Nanobody variants against a Pirellulaceae zinc-responsive transcriptional regulator

Target, possibly a single domain of the regulator: MSVDERQAKPRFIDMLRVGEAADFLGVCKETLRNWDRSGKLVPKRNPVTGYRYYKQEDLERFFKKVVEERGDA

Starting nanobody: QVQLQESGGGLVQPGGSLRLSCTASESISSLLSMGWYRQISGKERELVARISNVNPDPDYSDSVKGRFTITRDNTKNTVYLQMNSLKRGDTAVYYCNAKSLDGSILRKIWGQGTQVTVSS

Co-folded model of the target and the binder:
């Protein structure tokens, strides 16, 4: 069994900042910024702090959509 | 559970080249990403290169851009890391990494590691 397979699960499940979301999807932060600007994957804003975040469920949906568009599903 | 098998490490002189291979036990087209991390002695694991199934452009750390190239071969379920212009600072244990999504659970899978030594 590979090590560390469950390491990040509790902290990153619900709300991910740009760096964490980039790591989740396996892309660089600049890719996420480009997708935000183009509307391909847009972060939410924390209503209290104003900073950007991604919900893990939105990242999951995005992944599934990309796979379906390629016909790999 | 996805299993990863690395190979291709070794000893090389500065300026030399090596190619690492990582073969997955399942189709790599269904994973979120595959990539390479390295652990320099006394330091934490750091990203070297990765390919995500949601973006065709690979992600490289700044320290390896222009020198390393990651590619994948879906028919062999294998990801390669071509390492050119190797430097002493590239000496590390290189780990293959895969990420998969099972429902809402993100799983991170690591290989056993392969040593790369760049000796002066």
């Amino acid at each position: 069994m590979s090590v560390d397979e469950r390491q990040a699960k509790p902290r990153f499940i619900d709300m991910l900042r740009v760096g964490e979301a980039a790591d989740f999807l396996g892309v660089c932060k600049e890719t996420l910024r480009n997708w935000d600007r183009s509307g391909k994957l847009v972060p939410k804003r924390n209503p209290v702090t104003g900073y950007r975040y991604y919900k893990q469920e939105d990242l999951e949906r995005f992944f599934k959509k990309v796979v379906e568009e390629r016909g790999d599903a | 559970q996805v299993q990863l098998q690395e190979s291709g490490g070794g000893l090389v002189q500065p300026g030399g080249s090596l190619r690492l291979s990582c073969t997955a036990s399942e189709s790599i087209s269904s994973l979120l990403s595959m990539g390479w991390y390295r652990q320099i002695s006394g330091k934490e694991r750091e990203l070297v290169a990765r390919i995500s199934n949601v973006n065709p452009d690979p992600d490289y750390s700044d320290s390896v851009k222009g020198r390393f190239t990651i590619t994948r071969d879906n028919t062999k379920n294998t990801v390669y890391l071509q390492m050119n212009s190797l430097k002493r600072g590239d000496t590390a244990v290189y780990y293959c990494n895969a990420k998969s999504l099972d429902g809402s659970i993100l799983r991170k899978i690591w290989g056993q590691g392969t040593q790369v030594t760049v000796s002066s």

The site on the target combined helical residues (Asp23, Phe24, Leu25, Thr31, Trp35, Gln56, Glu60, Phe62, Phe63, Val66, Val67 and Arg70) with loop residues (Gly26, Val27, Cys28, Asp72 and Ala73). Numbering ran sequentially along each chain and did not follow an antibody scheme. All structures and binding outcomes were computational estimates, and none was measured. Each variant was made from the baseline, the best design up to that point, and every swap was in the binder.

Variant 1. Ser52Ala removed a hydroxyl from CDR2. The starting nanobody could not be placed reliably on the target, so the serine had no assignable contacts. Predicted binding improved, and the variant became the baseline. Ala52 rested against target Gly26. Glycine leaves the backbone accessible, and a methyl group probably suited this close approach better than a hydroxyl needing a hydrogen-bond partner.

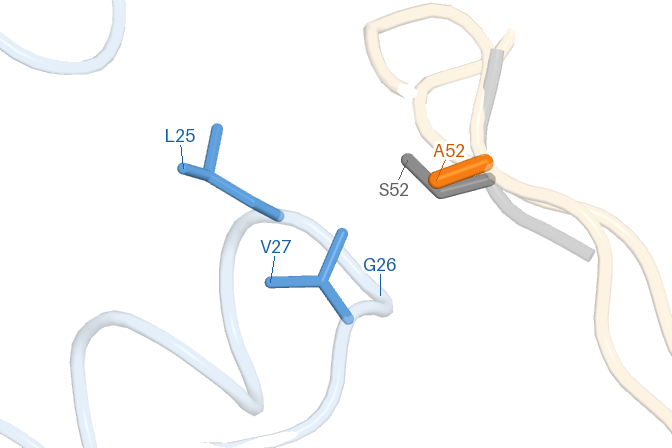
Ser52Ala near target Leu25, Gly26 and Val27, with the old side chain in gray, the new one in orange and target residues in blue. In every panel, a dashed line is a polar contact in that particular model; the text follows the consensus of the predictions, so the two can differ.

Variant 2. Leu32Asn/Ala52Ser/Asn55Leu/Asp59Trp altered CDR1 and CDR2. Leu32 had lain against target Phe24 and Phe63, Ala52 against Gly26, and Asn55 against Val27 and Trp35, while Asp59 had grazed Val27 and Cys28. Predicted binding was greatly reduced, and the baseline was kept. No dependable binding pose remained. Placing a polar residue against two aromatic rings and undoing the earlier alanine swap were both plausible causes, though their effects could not be separated.

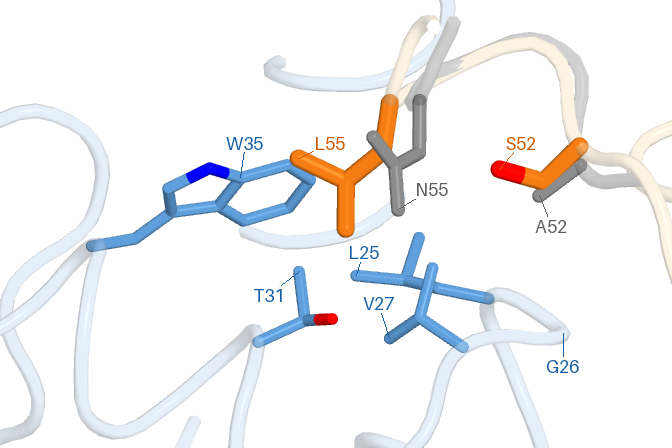
Asn55Leu and Ala52Ser, overlaid on the earlier pose, with target Leu25, Gly26, Val27, Thr31 and Trp35.

Variant 3. Ser30Ile/Leu106Met/Arg107Thr/Ile109Phe combined one CDR1 swap with three in CDR3. Ser30 had brushed target Phe63 and Leu106 had leaned on Phe24, whereas Arg107 and Ile109 had made no lasting contact. Predicted binding was essentially unchanged, and the swaps were dropped. Each new residue behaved like its predecessor, which suggested that these positions had some latitude.

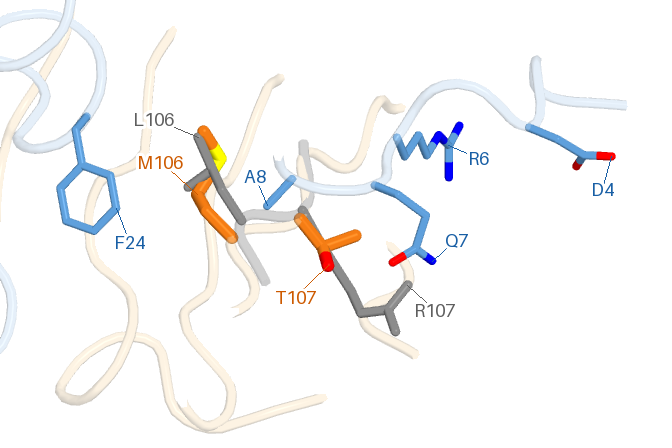
Leu106Met and Arg107Thr with target Asp4, Arg6, Gln7, Ala8 and Phe24.

Variant 4. Asn53Tyr/Leu106Tyr put tyrosines into CDR2 and CDR3. Asn53 had touched target Phe63 and hydrogen-bonded to Arg70, including through the backbone, and Leu106 had met Phe24. Predicted binding improved greatly, making this the baseline. Tyr53 spread across target Phe63, Val66, Val67 and Arg70, kept the backbone bond and hydrogen-bonded to Asp72, while Tyr106 stayed on Phe24. Binder Arg50 exchanged a hydrogen bond to target Gly26 for a salt bridge with Asp23, and binder Asn55 gained a bond to target Thr31. In CDR3, Leu101 traded target Phe24 for Phe63, and Ser104 lost its bond to target Gln56. Broader coverage of the hydrophobic helix probably helped, but neither swap was tested alone.

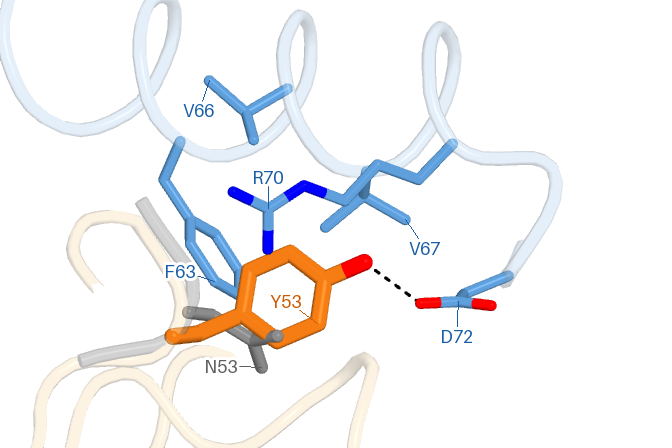
Asn53Tyr with target Phe63, Val66, Val67, Arg70 and Asp72.

Variant 5. Asn55Asp/Lys99Gln added a negative charge to CDR2 and removed a positive one from CDR3. Asn55 had contacted target Val27, Trp35 and Thr31, and Lys99 had held Asp23 through a salt bridge and a bond to its backbone. The pair improved predicted binding and was carried forward. Asp55 kept the earlier contacts, including the hydrogen bond, and also nestled against Thr31. Gln99 gave up the salt bridge but bonded to the backbones of both Asp23 and Phe24. A better polar fit at either position could have accounted for the gain.

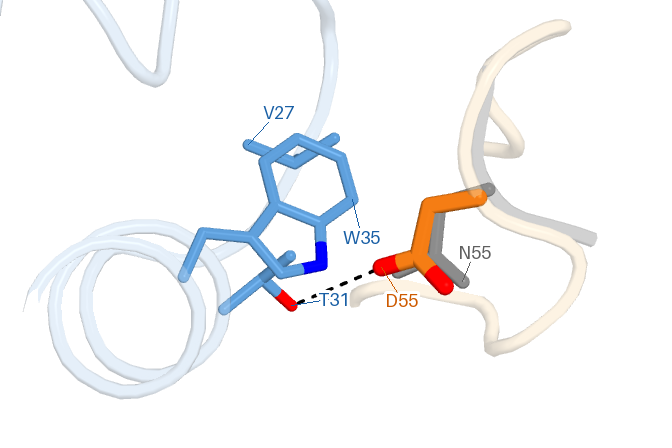
Asn55Asp with target Val27, Thr31 and Trp35.

Variant 6. Ser30Tyr enlarged a CDR1 residue that had only skimmed target Phe63. Predicted binding stayed about the same, so the baseline stood. Tyr30 lay against target Phe63 and Val67, but binder Ser29 lost target Asp72, and binder Leu32 and Gln99 lost their interactions with Phe24. The gains and losses appeared to cancel.

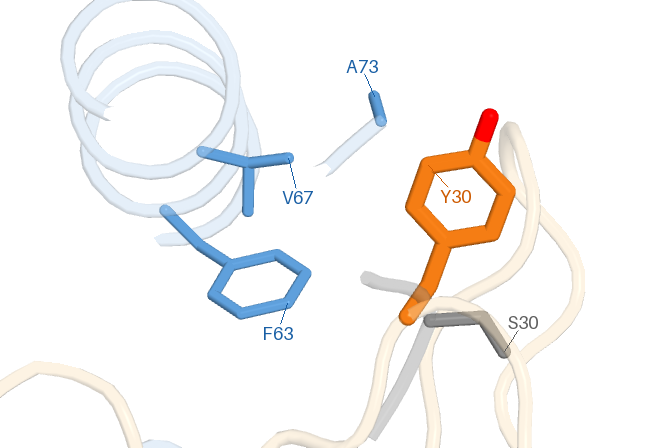
Ser30Tyr with target Phe63, Val67 and Ala73.

Variant 7. Asp55Met replaced the CDR2 carboxylate that sat among target Val27, Thr31 and Trp35 and hydrogen-bonded to Thr31. The swap reduced predicted binding and was not kept. Methionine touched the same residues without the hydrogen bond, and the pose shifted. Among other rearrangements, binder Arg50 lost its salt bridge to target Asp23, while binder Ser104 gained a bond to Glu60. Despite its hydrophobic neighbors, position 55 seemed to favor a short polar group able to pair with the threonine hydroxyl.

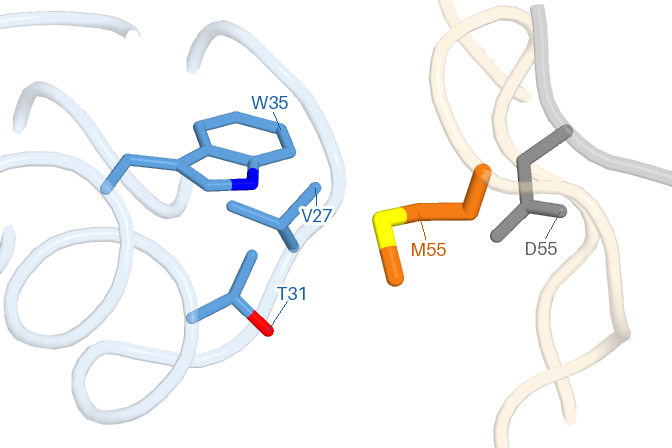
Asp55Met with target Val27, Thr31 and Trp35, the old binder overlaid on the new pose.

Variant 8. Tyr53Phe removed the hydroxyl from a CDR2 residue that had covered target Phe63, Val66, Val67 and Arg70 and hydrogen-bonded to Asp72. Predicted binding was sharply reduced, and tyrosine stayed. Phe53 retained the helix contacts and the backbone bond to Arg70 but lost Asp72 entirely. An aromatic ring here apparently needed a polar tip to suit the charged edge of the patch.

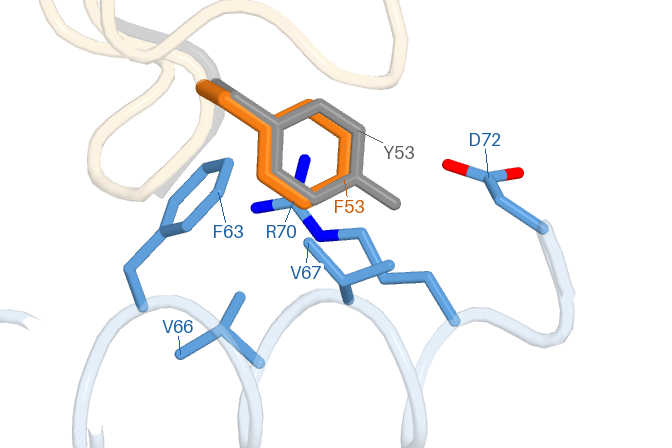
Tyr53Phe with target Phe63, Val66, Val67, Arg70 and Asp72, the old binder overlaid on the new pose.

Variant 9. Leu31Tyr/Ser33Thr/Ser104Met/Tyr106Arg changed CDR1 and CDR3. Leu31 had lightly touched target Phe63, Ser33 had grazed Leu25 and Gly26, Ser104 had just reached Glu60, and Tyr106 had rested on Phe24. A large reduction in predicted binding left the baseline in place. The variant had no reliable pose from which to read a cause. Added bulk at the margins or a charge beside Phe24 might have been responsible.

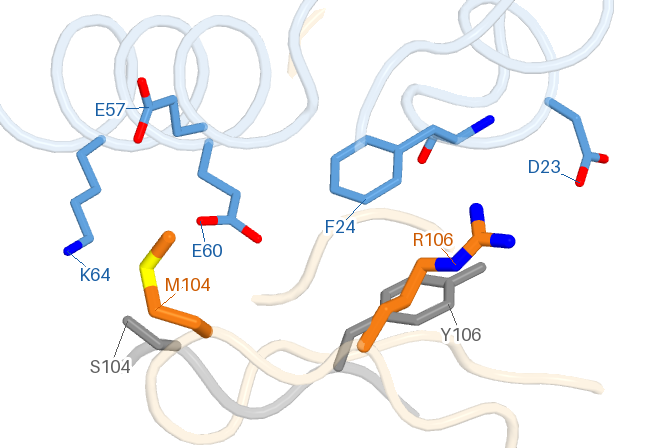
Tyr106Arg and Ser104Met with target Asp23, Phe24, Glu57, Glu60 and Lys64.

Variant 10. Arg50Val/Ala52Phe changed two CDR2 residues that lay against target Gly26. Arg50 had also formed the salt bridge with Asp23 and a hydrogen bond to the Val27 backbone. Predicted binding was strongly reduced, and the pair was discarded. The nanobody could no longer be placed with confidence. Valine could not supply arginine's polar interactions, and phenylalanine was probably too large for the space beside Gly26.

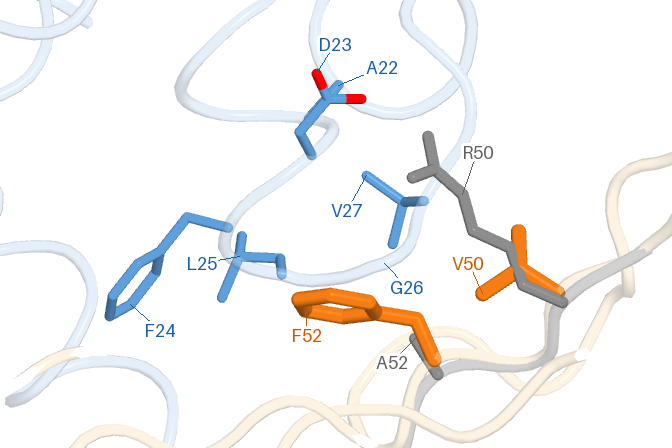
Ala52Phe and Arg50Val, overlaid on the earlier pose, with target Ala22 through Val27.

Variant 11. Ser33Ala/Tyr53Asn trimmed a CDR1 residue that had brushed target Leu25 and Gly26, and replaced the CDR2 ring spanning Phe63, Val66, Val67, Arg70 and Asp72. Predicted binding was about unchanged, and the baseline was retained. Ala33 kept the light contacts, while Asn53 held only Phe63 and the backbone bond to Arg70. Other CDR2 contacts with target Val27 and Thr31 were lost, but binder Leu101, Ser104 and Lys108 gained interactions with target Phe24, Glu60 and Asp23, respectively. These gains or Ala33 itself may have compensated. The bond to Asp72 was therefore not essential in every setting.

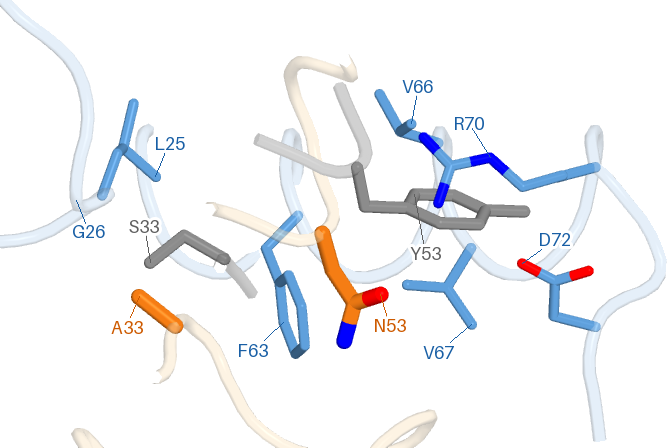
Tyr53Asn and Ser33Ala with target Leu25, Gly26, Phe63, Val66, Val67, Arg70 and Asp72.

Variant 12. Ser30Met/Arg50Ala lengthened the CDR1 residue bordering target Phe63 and truncated the CDR2 arginine that engaged Asp23, Gly26 and Val27. Predicted binding was greatly reduced, and neither swap was kept. No trustworthy pose emerged. Because position 30 had tolerated isoleucine and tyrosine, loss of the arginine was the likelier cause.

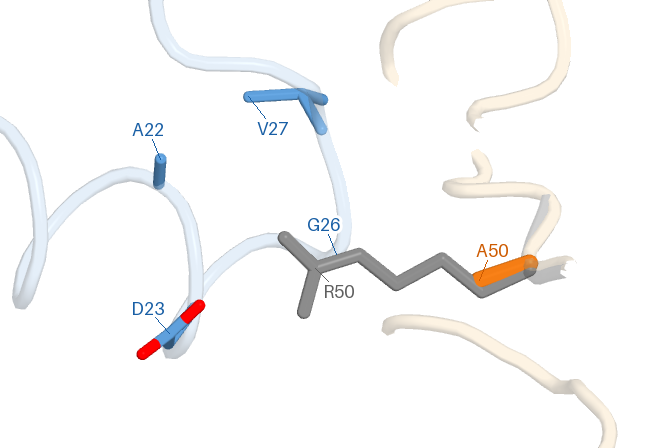
Arg50Ala, overlaid on the earlier pose, with target Ala22, Asp23, Gly26 and Val27.

Variant 13. Ser30Asn placed an amide in CDR1 where serine had made glancing contact with target Phe63. This left predicted binding effectively unchanged, and the baseline remained. Asn30 met Phe63 more fully, but the pose moved, with binder Ser29 and Tyr53 losing close packing against target Asp72 and binder Leu32 leaving Phe24. Again, extra contact at position 30 seemed to be offset elsewhere.

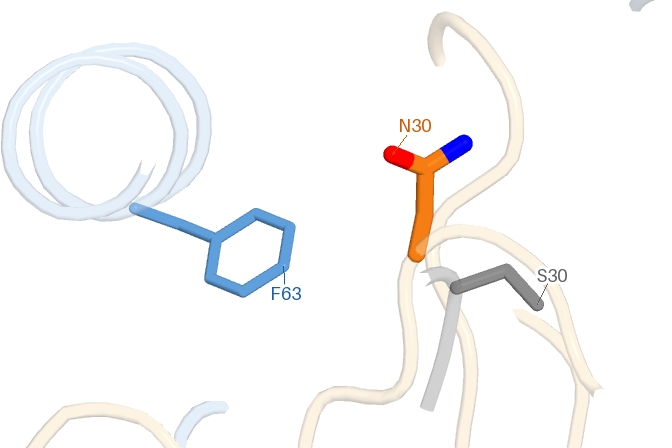
Ser30Asn with target Phe63, the old binder overlaid on the new pose.

Variant 14. Leu31Trp/Ala52Ile enlarged a CDR1 residue at the fringe of target Phe63 and the CDR2 alanine facing Gly26. Predicted binding was much reduced, and the variant was set aside. It had no well-defined pose. Branched isoleucine may have crowded the target loop, although the bulky tryptophan could also have interfered.

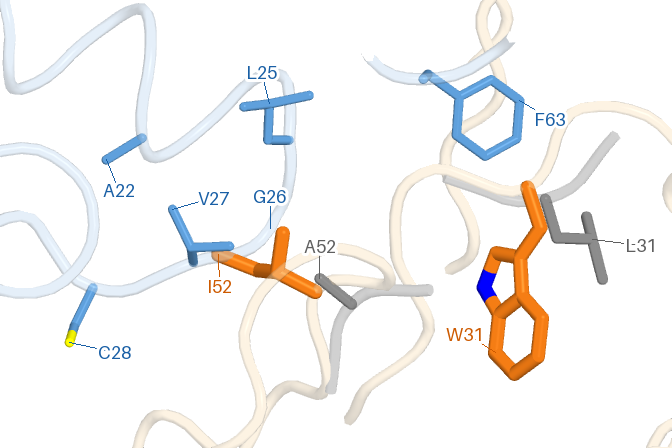
Ala52Ile and Leu31Trp, overlaid on the earlier pose, with target Ala22, Leu25 through Cys28, and Phe63.

Variant 15. Leu31Ala/Gln99Arg shortened the CDR1 leucine that grazed target Phe63 and replaced the CDR3 glutamine bonded to the Asp23 and Phe24 backbones. Predicted binding was reduced, so the baseline held. Ala31 still brushed Phe63, and Arg99 lay against Asp23 and bonded to its backbone but not to that of Phe24. Binder Ser29 also lost target Asp72, and binder Asp55 fitted less closely against Thr31. Glutamine may have matched the target backbone better than a long cation, but a cost from Leu31Ala could not be excluded.

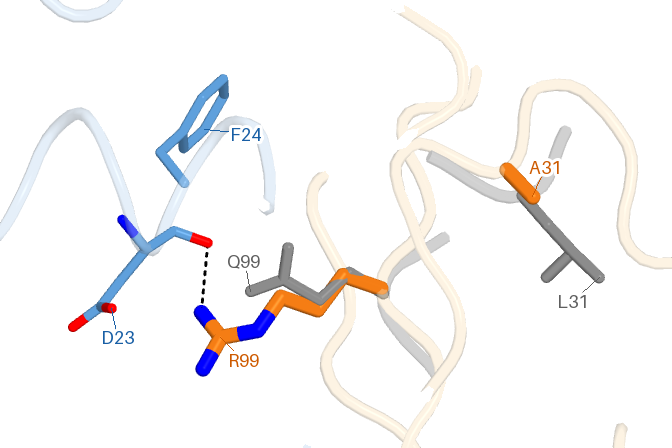
Gln99Arg and Leu31Ala with target Asp23 and Phe24, the old binder overlaid on the new pose.

Variant 16. Ser30Tyr/Ser33Ala/Leu101Ile/Asp102Arg combined two CDR1 swaps with two in CDR3. Ser30 had skimmed target Phe63, Ser33 had skimmed Leu25 and Gly26, Leu101 had pressed against Glu60 and Phe63, and Asp102 had lacked a persistent partner. Predicted binding improved, and all four swaps entered the baseline. Ile101 reached Phe24 as well as Glu60 and Phe63, whereas Tyr30 and Ala33 remained marginal and Arg102 found no stable contact. Binder Ser104 gained hydrogen bonds to target Gln56 and Glu60. Binder Ile28 took over from Ser29 and Tyr53 in packing against target Asp72, and binder Arg50 lost its bond to the Val27 backbone. A better-seated CDR3 was a plausible explanation, though no single swap could be credited.

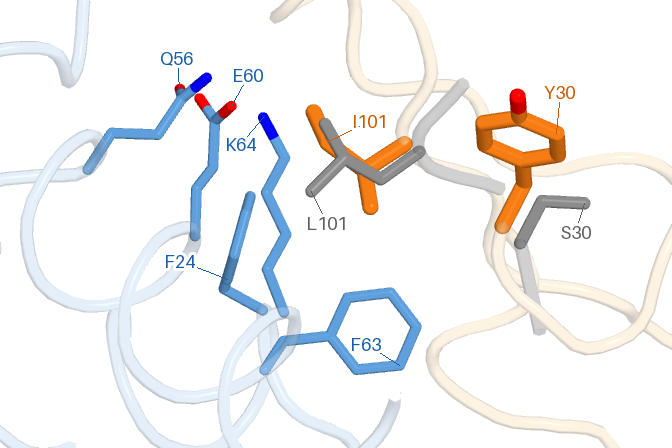
Leu101Ile and Ser30Tyr with target Phe24, Gln56, Glu60, Phe63 and Lys64.

Variant 16 was the best design overall, with a confidently modelled interface and greatly improved predicted binding relative to the start. It carried Ser30Tyr/Ser33Ala/Ser52Ala/Asn53Tyr/Asn55Asp/Lys99Gln/Leu101Ile/Asp102Arg/Leu106Tyr.

Final nanobody: QVQLQESGGGLVQPGGSLRLSCTASESISYLLAMGWYRQISGKERELVARIAYVDPDPDYSDSVKGRFTITRDNTKNTVYLQMNSLKRGDTAVYYCNAQSIRGSIYRKIWGQGTQVTVSS

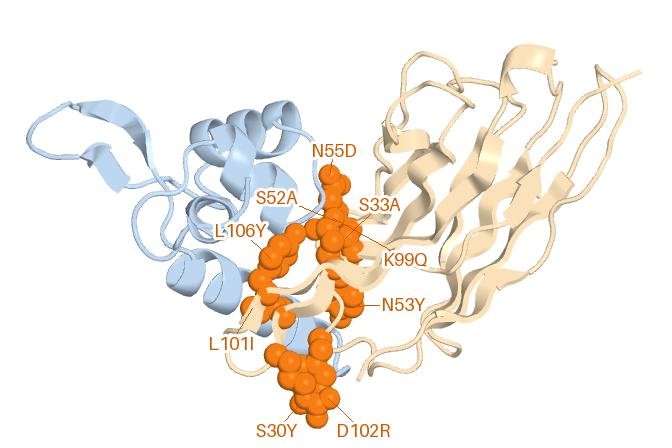
The final complex, with the target in pale blue, the binder in pale orange and side chains that differ from the start as orange spheres.

The predictions favored a binder that covered the target's hydrophobic residues and paired with the polar groups around them. Binder Leu32, Ile101 and Tyr106 gathered around target Phe24, with the first two also reaching Phe63. Binder Val54, which was never varied, met target Trp35, Phe62, Phe63 and Val66. Tyrosine at binder position 53 covered the helix from Phe63 to Arg70 and bonded to Asp72, although asparagine did about as well when accompanied by Ala33.

Along the target stretch from Asp23 to Thr31, the predictions favored arginine at binder position 50 for the Asp23 salt bridge, a small nonpolar alanine at 52 against Gly26, a short hydrogen-bond acceptor at 55 for Thr31, and glutamine at 99 for the backbone. Binder Ser104 added hydrogen bonds to target Gln56 and Glu60, and binder Lys108 formed another salt bridge with Asp23. Binder framework Arg72 sat near the like-charged target Arg70, a possible repulsion that went untested.

The clearest things to avoid for predicted binding were phenylalanine at binder position 53 and methionine at 55, each tested alone. Combined swaps also argued, less directly, against removing Arg50, adding bulk at 31 or 52, making 32 polar, or putting arginine at 99 or 106. Position 30 accepted several side chains, but added contact there brought no predicted gain by itself.